The target is an rRNA adenine methyltransferase from Bacteroidota: MEFNQDNKVVQLCAAGMELEGQGKLIEANNRFEEAWNFASTDFEKFTAAHYMARQQKSILDKLNWDNTALKHALKINDDSIKETLPSLYLNIGKCYEDLSDFENAKINYKAAFSFSTYLPDNGYGNMIKAGINRALDRIN

The starting binder is a nanobody, numbered sequentially along its chain: QVQLVESGGGLVQPGRSLRLSCAASGYLFRKKEIAWYRQAPGKQRELVASIHILIGIYYADSVKGRFTISRDNGKNTVYLQMNSLKPEDTAVYYCNVDDGDYWGQGTQVTVSS

Here is the predicted structure of the unmutated complex.
């Protein structure tokens, strides 16, 4: 799927990434916040929330943004978004594990597994499946 | 840590093509976004293209239609196919991943008559 590069949220996130590459991390975060504040569609909110989560130093704040991204991703009624759900659930599960909330970690790892059939049959998909299996083994 | 090694640069004439490679060593888990940046002498590093598993592919306006980013996660490698090269594409090209903390030496691309 190619971005709609005329989309304002996409442009702001790309500007933030460019600033990250320049070492201007505060300015990058300001662009991601602007993207979130401008976002209106579920895809836009999912996108902006992802970049907001990446900027967080607190595990709890990162988890809150990742859950926001998940909430909006689940509202996108497009099979292509389902390919992304396993890694998103895996990340959320890891946040819960790092917070020692093992029940919620397990719930999210199992959700990641249940969506693993949407992963592409390639090196990436296999890597994510392996990560899910390792996470499930770790928490049992 | 993930180590990234860029390769495939060189000196070429305008209109020709190059394919850059970014090989990841020690890559084990969850890198969702890989991006190519470039830096010309005296300029700020700019984002050229990115590929994000959740969001999709982005191209800077200056390269859209000429450059193609692709990812082979089986080989832990990302490619930048650069067609119809112009003198303004002359720069050191770098790849980077989600965390943004590691920058290698890059690979020099020079487009000159």
């Amino acid at each position: 799927m190619e971005f709609n590069q005329d989309n304002k949220v996409v442009q702001l996130c790309a500007a933030g990434m460019e600033l990250e590459g320049q070492g201007k991390l505060i300015e990058a975060n300001n662009r991601f916040e602007e993207a979130w504040n401008f976002a209106s569609t579920d895809f836009e909110k999912f996108t902006a929330a992802h970049y907001m989560a990446r900027q967080q130093k607190s595990i709890l704040d990162k988890l809150n943004w990742d859950n926001t991204a998940l909430k909006h991703a689940l509202k996108i009624n497009d099979d292509s978004i389902k390919e992304t759900l396993p890694s998103l659930y895996l990340n959320i599960g890891k946040c819960y594990e790092d917070l020692s909330d093992f029940e919620n970690a397990k719930i999210n790892y199992k959700a990641a597994f249940s969506f693993s059939t949407y992963l592409p049959d390639n090196g990436y998909g296999n890597m994510i499946k392996a990560g899910i299996n390792r996470a499930l083994d770790r928490i049992n | 840590q993930v180590q990234l090694v860029e390769s495939g640069g060189g000196l070429v004439q305008p209109g020709r093509s190059l394919r850059l490679s970014c090989a990841a060593s020690g890559y084990l888990f969850r890198k969702k976004e890989i991006a190519w940046y470039r830096q010309a002498p005296g300029k700020q590093r700019e984002l050229v293209a990115s590929i994000h598993i959740l969001i999709g592919i982005y191209y800077a306006d200056s390269v859209k239609g000429r450059f193609t980013i692709s990812r082979d996660n089986g080989k832990n490698t990302v490619y930048l196919q650069m067609n119809s090269l112009k003198p303004e594409d002359t720069a050191v090209y770098y790849c980077n991943v989600d965390d943004g903390d590691y920058w290698g030496q890059g690979t020099q691309v020079t487009v000159s008559s």

Every verdict on binding here, like every structure, is computed rather than measured.

Q: The first step makes F29S and R30N in the binder's CDR1. F29 grazes target G131 and R134, while R30 has no steady partner. Is this variant worse at binding than the template, the best design so far?

A: Yes, it is predicted to be far worse, so the starting design remains the template. No reliable pose emerges, and the faint original contacts do not explain why.

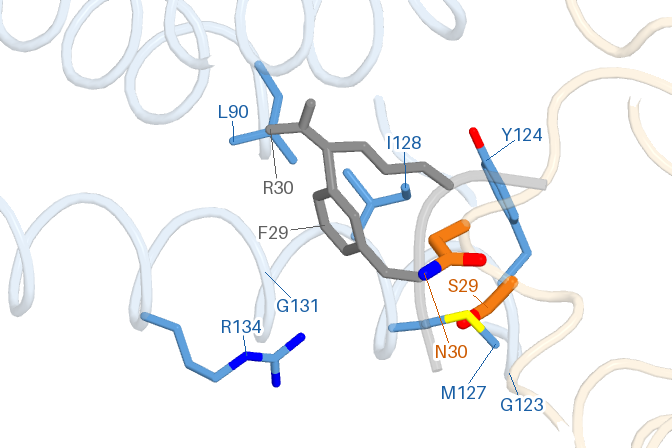
F29S and R30N near target M127, G131 and R134, with old side chains gray, new ones orange and target residues blue. The close-ups each come from a single predicted structure, whose polar contacts are dashed; a bond that most other predictions lack is treated as absent in the text.

Q: Neither L28 nor R30 of the binder touches the target consistently. What do L28F and R30M do to binding?

A: They greatly weaken predicted binding and are dropped. The variant cannot be placed with confidence. Extra hydrophobic surface might alter the shape of CDR1, but no lost contact accounts for the result.

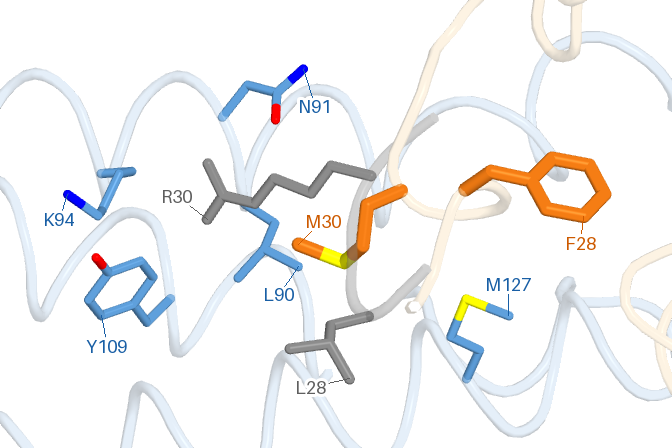
L28F and R30M near target L90, K94, Y109 and M127.

Q: Binder G56 brushes target M1 and F3, I57 forms backbone hydrogen bonds with both, and D98 just reaches target R54. Should I expect G56M, I57T and D98Q to boost binding?

A: Yes, a boost is predicted, and all three enter the template. In CDR2, M56 packs against target F3 and F43, while T57 only skims Q5. In CDR3, Q98 lightly touches target E20 and R54. Binder E33 also switches its hydrogen bond from target Y51 to H50. Giving two aromatic rings a flexible hydrophobic partner plausibly helps, though no change is tested alone.

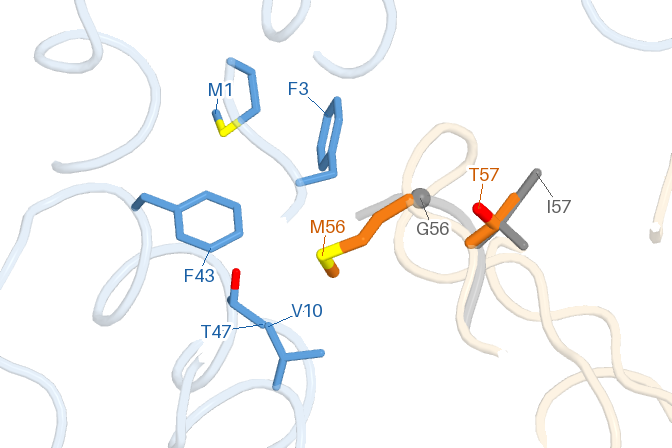
G56M and I57T beside target M1, F3 and F43.

Q: Binder G26 grazes target M127, and E33 lies against target M17, H50 and Y51, hydrogen bonding to H50. Would a variant with G26T and E33P bind less well than the template?

A: Yes, far less well by prediction, so neither is kept. T26 has no stable contact, and P33 retains only target Y51. Proline cannot supply glutamate's hydrogen bond and restricts the backbone, a likely cost, although losing a flexible glycine may matter too.

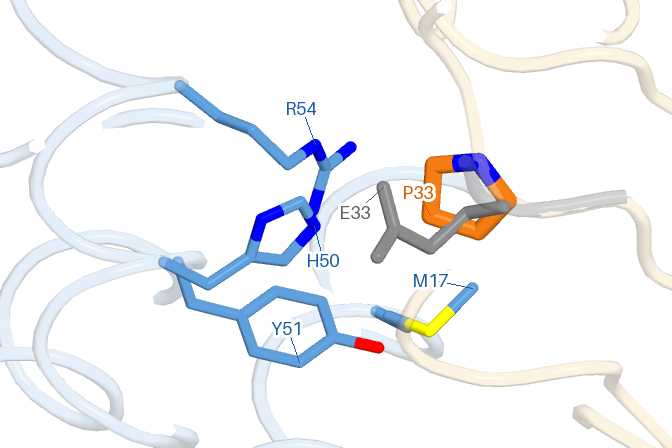
E33P among target M17, H50, Y51 and R54.

Q: Binder F29 now rests on target G123, Y124 and M127, with R30 also against M127. Is a variant with F29S and R30S worse at binding?

A: Yes, it is computed to be much worse, and the template stands. The binder adopts another pose, with S29 free and S30 just reaching target F3 and N4. Shrinking both side chains may leave too little to hold this version of the loop at target M127.

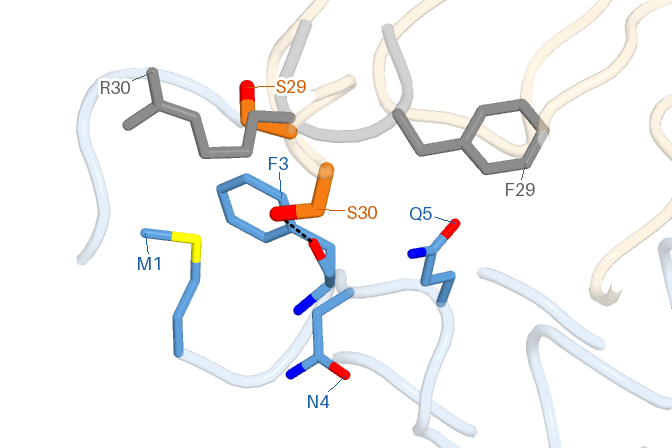
F29S and R30S with target M1, F3, N4 and Q5.

Q: Binder F29 still covers that patch, while G100 in CDR3 has no regular partner. What does F29S do to binding when paired with G100T?

A: Modelled binding weakens sharply, and the pair is discarded. The pose changes again, and neither new residue holds a contact. Loss of the phenylalanine's packing is a reasonable suspect in this setting, but the companion changes could also be responsible.

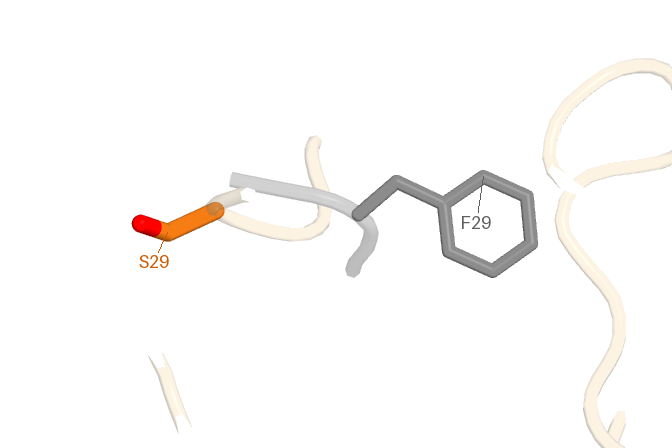
F29S, with no target residue close enough to be drawn.

Q: Binder G26 sits at the edge of target M127, and K32 leans on target H50 and S87. Should I expect G26D and K32R to boost binding?

A: No, expect a decline, which leaves the template unchanged. D26 still only grazes target M127. R32 packs against target S87 and Y124 and hydrogen bonds to N91, but binder Y37 loses its packing with target M17, and binder R45 its hold on G21. The new bond may come at the expense of the framework's fit.

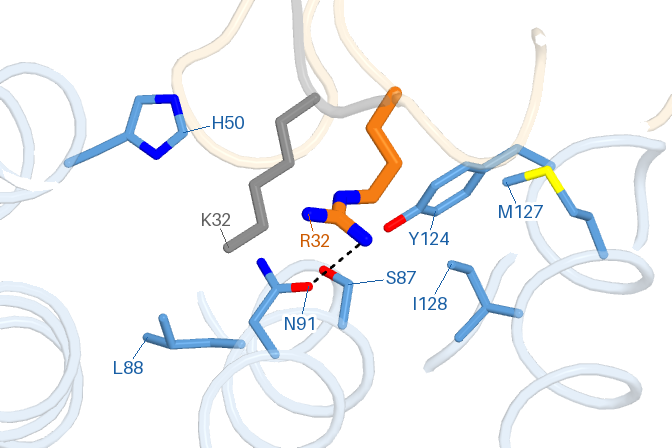
K32R near target H50, S87, N91 and Y124.

Q: Binder R30 contacts target M127, Y58 lies across target Q5 and A14, and the backbone of Y59 hydrogen bonds to that Q5. Would a variant with R30T, Y58V and Y59M bind less well?

A: Yes, it is predicted to bind far less well and is set aside. With no trustworthy pose, the new contacts are unknown. Valine may be too short to replace the ring at 58, but the three effects cannot be separated.

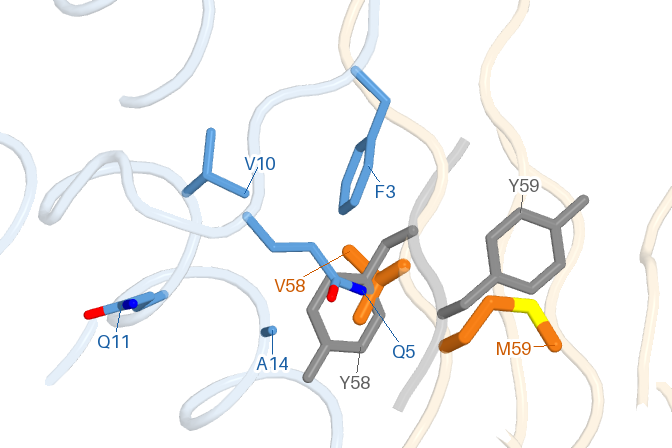
Y58V and Y59M beside target Q5, V10 and A14.

Q: Binder F29 meets target G123, Y124 and M127, and L54 in CDR2 also touches Y124. Is a variant with F29S and L54H worse at binding?

A: No, it is predicted to be better and becomes the template. S29 keeps contact with target M127, and H54 packs against Y124. Histidine's polar ring may suit the tyrosine, although L54H is not tested alone. F29 is evidently dispensable in this combination; the contacts do not show why the earlier pairings fare so differently.

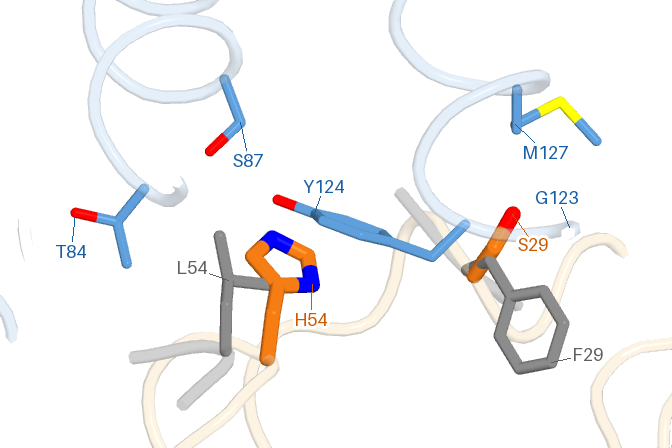
L54H and F29S near target G123, Y124 and M127.

Q: Binder K31 has no steady contact, whereas I55 packs against target E83 and T84 and shares a backbone hydrogen bond with M1. What do K31I and I55F do to binding?

A: They severely weaken predicted binding and are not kept. No dependable pose results. A rigid ring may not fit at 55, or replacing a charge with a hydrophobic group at 31 may disturb CDR1.

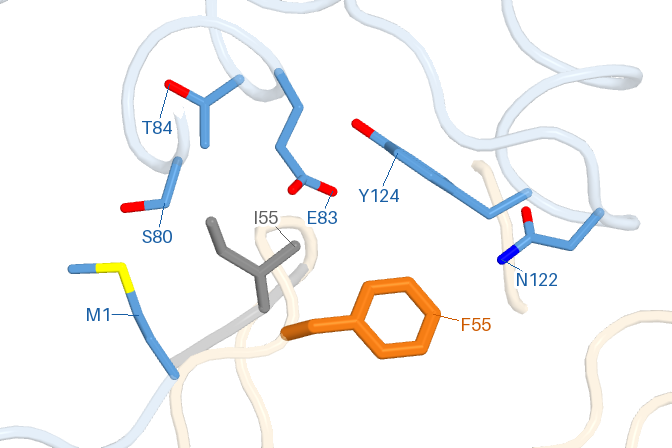
I55F near target M1, E83 and T84.

Q: Binder R30 now lacks a stable partner, and S50 only brushes target M17. Should I expect R30N and S50F to boost binding?

A: Yes, the prediction is a boost, and both carry forward. F50 packs against target A14 and M17, while binder H52 gives up its M17 contact. N30 lightly touches target S87, Y124 and I128. Covering a hydrophobic helix surface with an aromatic ring seems the likelier contribution, though the changes arrive together.

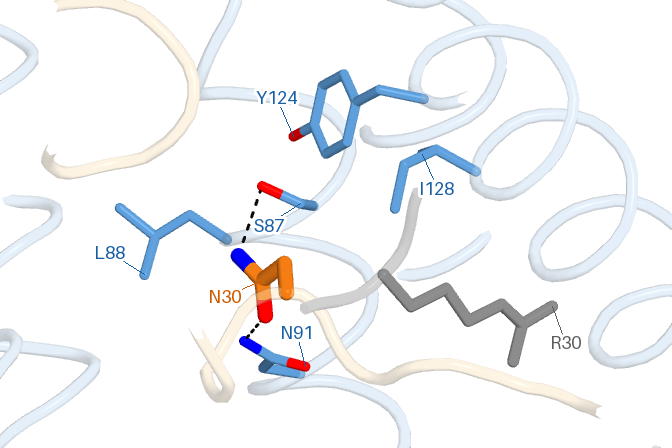
R30N near target S87, Y124 and I128.

Q: Binder A35 grazes target M17, I55 sits against target E83 and T84, and M56 against target F3 and F43. Would a variant with A35F, I55V and M56Q bind less well?

A: Yes, computed binding is far poorer, so the template stays. F35 gains packing with target M17, but binder F50 loses it, suggesting that the rings compete for space. V55 scarcely reaches target E83, and Q56 keeps only F3. A shorter side chain at 55 and a more polar one at 56 probably loosen CDR2.

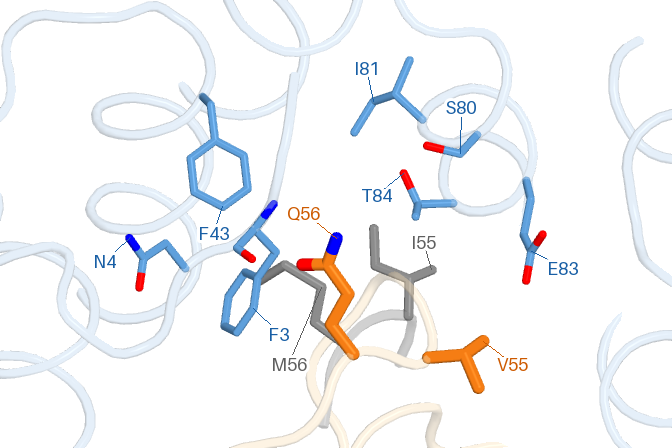
I55V and M56Q with target F3, F43, E83 and T84.

Q: Binder S29 now makes no lasting contact, and H52 both touches and hydrogen bonds to target Y51. Is a variant with S29P and H52M worse at binding?

A: No, it is modelled as better, and the template takes both. M52 packs against target V10 and Y51, while binder E33 picks up a hydrogen bond to Y51. Methionine may thus add hydrophobic contact without leaving the tyrosine short of a polar partner. P29 has no steady contact but could help by stiffening the loop.

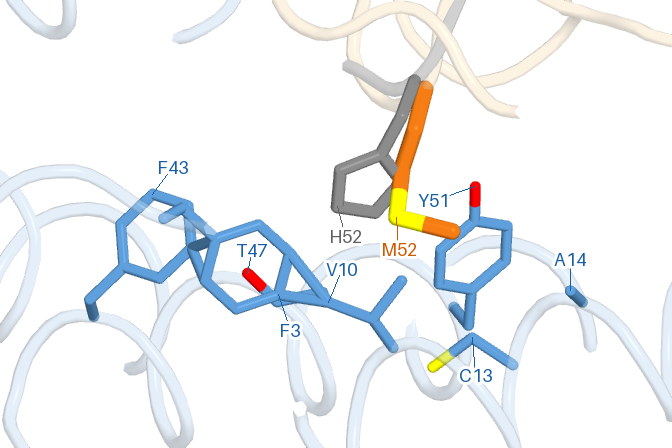
H52M among target F3, V10, T47 and Y51.

Q: Binder Y27 and L28 both lean on target M127, and I53 nestles against target F46, T47 and H50. What do Y27V, L28S and I53L do to binding?

A: Nothing notable; predicted binding holds about steady, and the template is retained. L53 keeps the same partners, as suits a similar hydrophobic side chain. V27 and S28 only skim target M127, and binder K31 loses its salt bridge to target D66. Those contacts may contribute little, unless L53 offsets their loss.

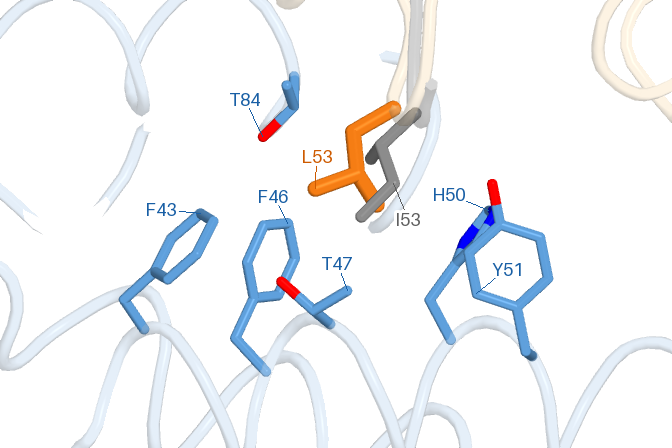
I53L beside target F46, T47 and H50.

Q: Binder M56 touches target F3, and Y58 spans target Q5, V10 and A14. Should I expect M56D and Y58L to boost binding?

A: No, expect a decline; neither is adopted. D56 finds no stable partner, and L58 keeps target Q5 and V10 but loses A14. A short, charged side chain is probably a poor match for phenylalanine, and leucine covers less surface than tyrosine.

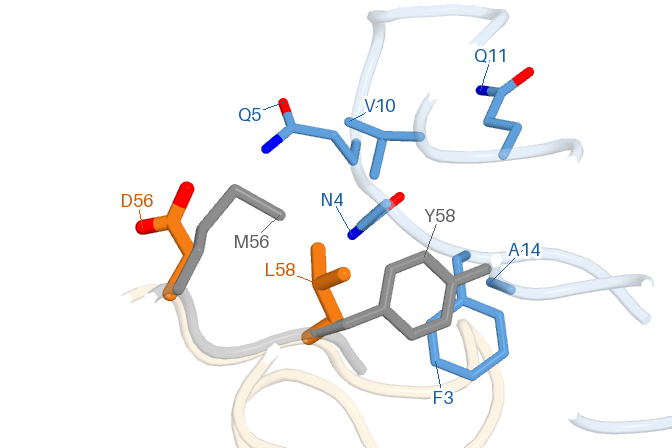
M56D and Y58L with target F3, Q5, V10 and A14.

Q: Binder H54 rests on target Y124, and Y59 hydrogen bonds through its backbone to target Q5. Would a variant with H54K and Y59R bind less well?

A: Yes, much less well in the prediction, and the template holds. R59 preserves the backbone bond, but K54 leaves target Y124 for E83. Binder K31 loses its salt bridge to target D66, and binder R45 its hydrogen bond to G21. Attraction between lysine and glutamate may pull the binder out of position, though R59 could share the blame.

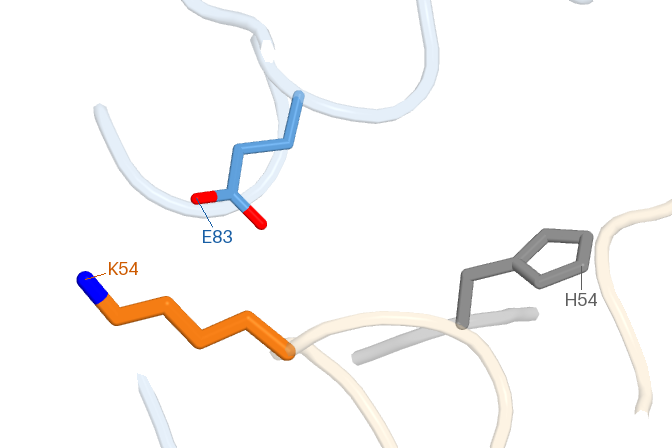
H54K beside target E83.

Q: With binder H54 on target Y124 and binder M56 on target F3, this step restores the starting residues through H54L and M56G. Is the variant worse at binding?

A: Yes, it is predicted to be worse, so both reversions are dropped. L54 still packs against target Y124, but G56 hardly reaches F3, and binder Y58 loses target V10. Binder M52 gains contact with F3, apparently without making up the difference. This fits a useful role for M56, without separating it from H54.

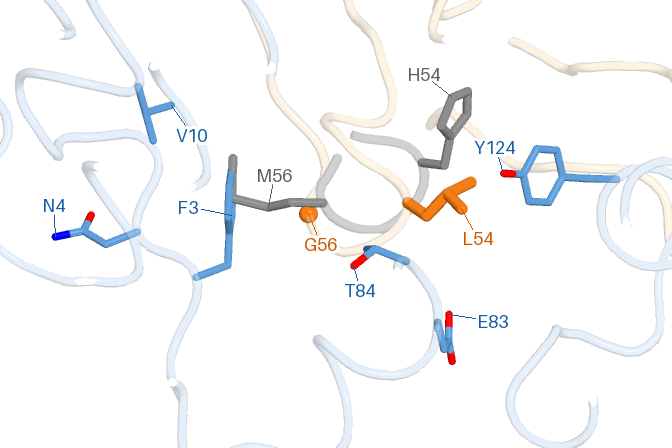
H54L and M56G with target F3, V10 and Y124.

The best design carries F29P, R30N, S50F, H52M, L54H, G56M, I57T and D98Q. It has a confidently modelled interface and is predicted to bind far better than the start.

Its sequence is: QVQLVESGGGLVQPGRSLRLSCAASGYLPNKKEIAWYRQAPGKQRELVAFIMIHIMTYYADSVKGRFTISRDNGKNTVYLQMNSLKPEDTAVYYCNVQDGDYWGQGTQVTVSS

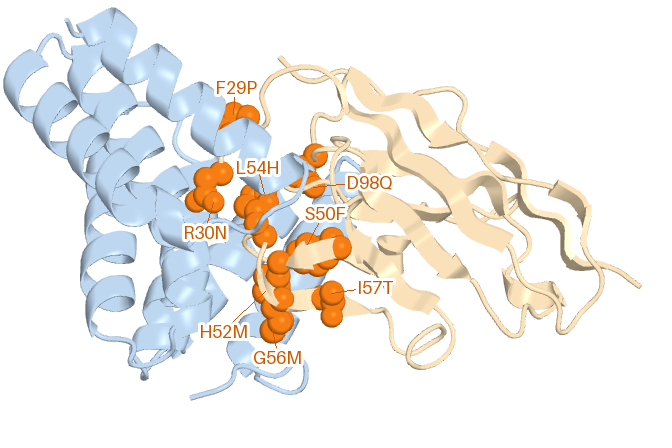
The final complex, with the target pale blue, the binder pale orange and side chains that differ from the start as orange spheres.

Against this target, the predictions favor a largely hydrophobic CDR2, although every preference is inferred from combined changes. They favor an aromatic ring at binder position 50 over target M17, methionine at 52 against V10 and Y51, and isoleucine or leucine at 53 against F46, T47 and H50. Further along, they favor histidine at 54 beside target Y124, isoleucine at 55 against I81 and E83, methionine at 56 on F3, and tyrosine at 58 across Q5, V10 and A14.

Around this core, the favored design keeps binder E33 hydrogen bonded to target H50 and Y51. Its framework residues Y37, Q44, R45 and L47, never varied here, hold the target stretch from A14 to K24. CDR1 depends more on context, accepting smaller residues at 27 to 29 only in some combinations.

The predictions disfavor combinations that put proline at binder position 33, a second bulky ring at 35 alongside F50, lysine at 54, valine or phenylalanine at 55, glycine or a polar residue at 56, or a smaller side chain at 58.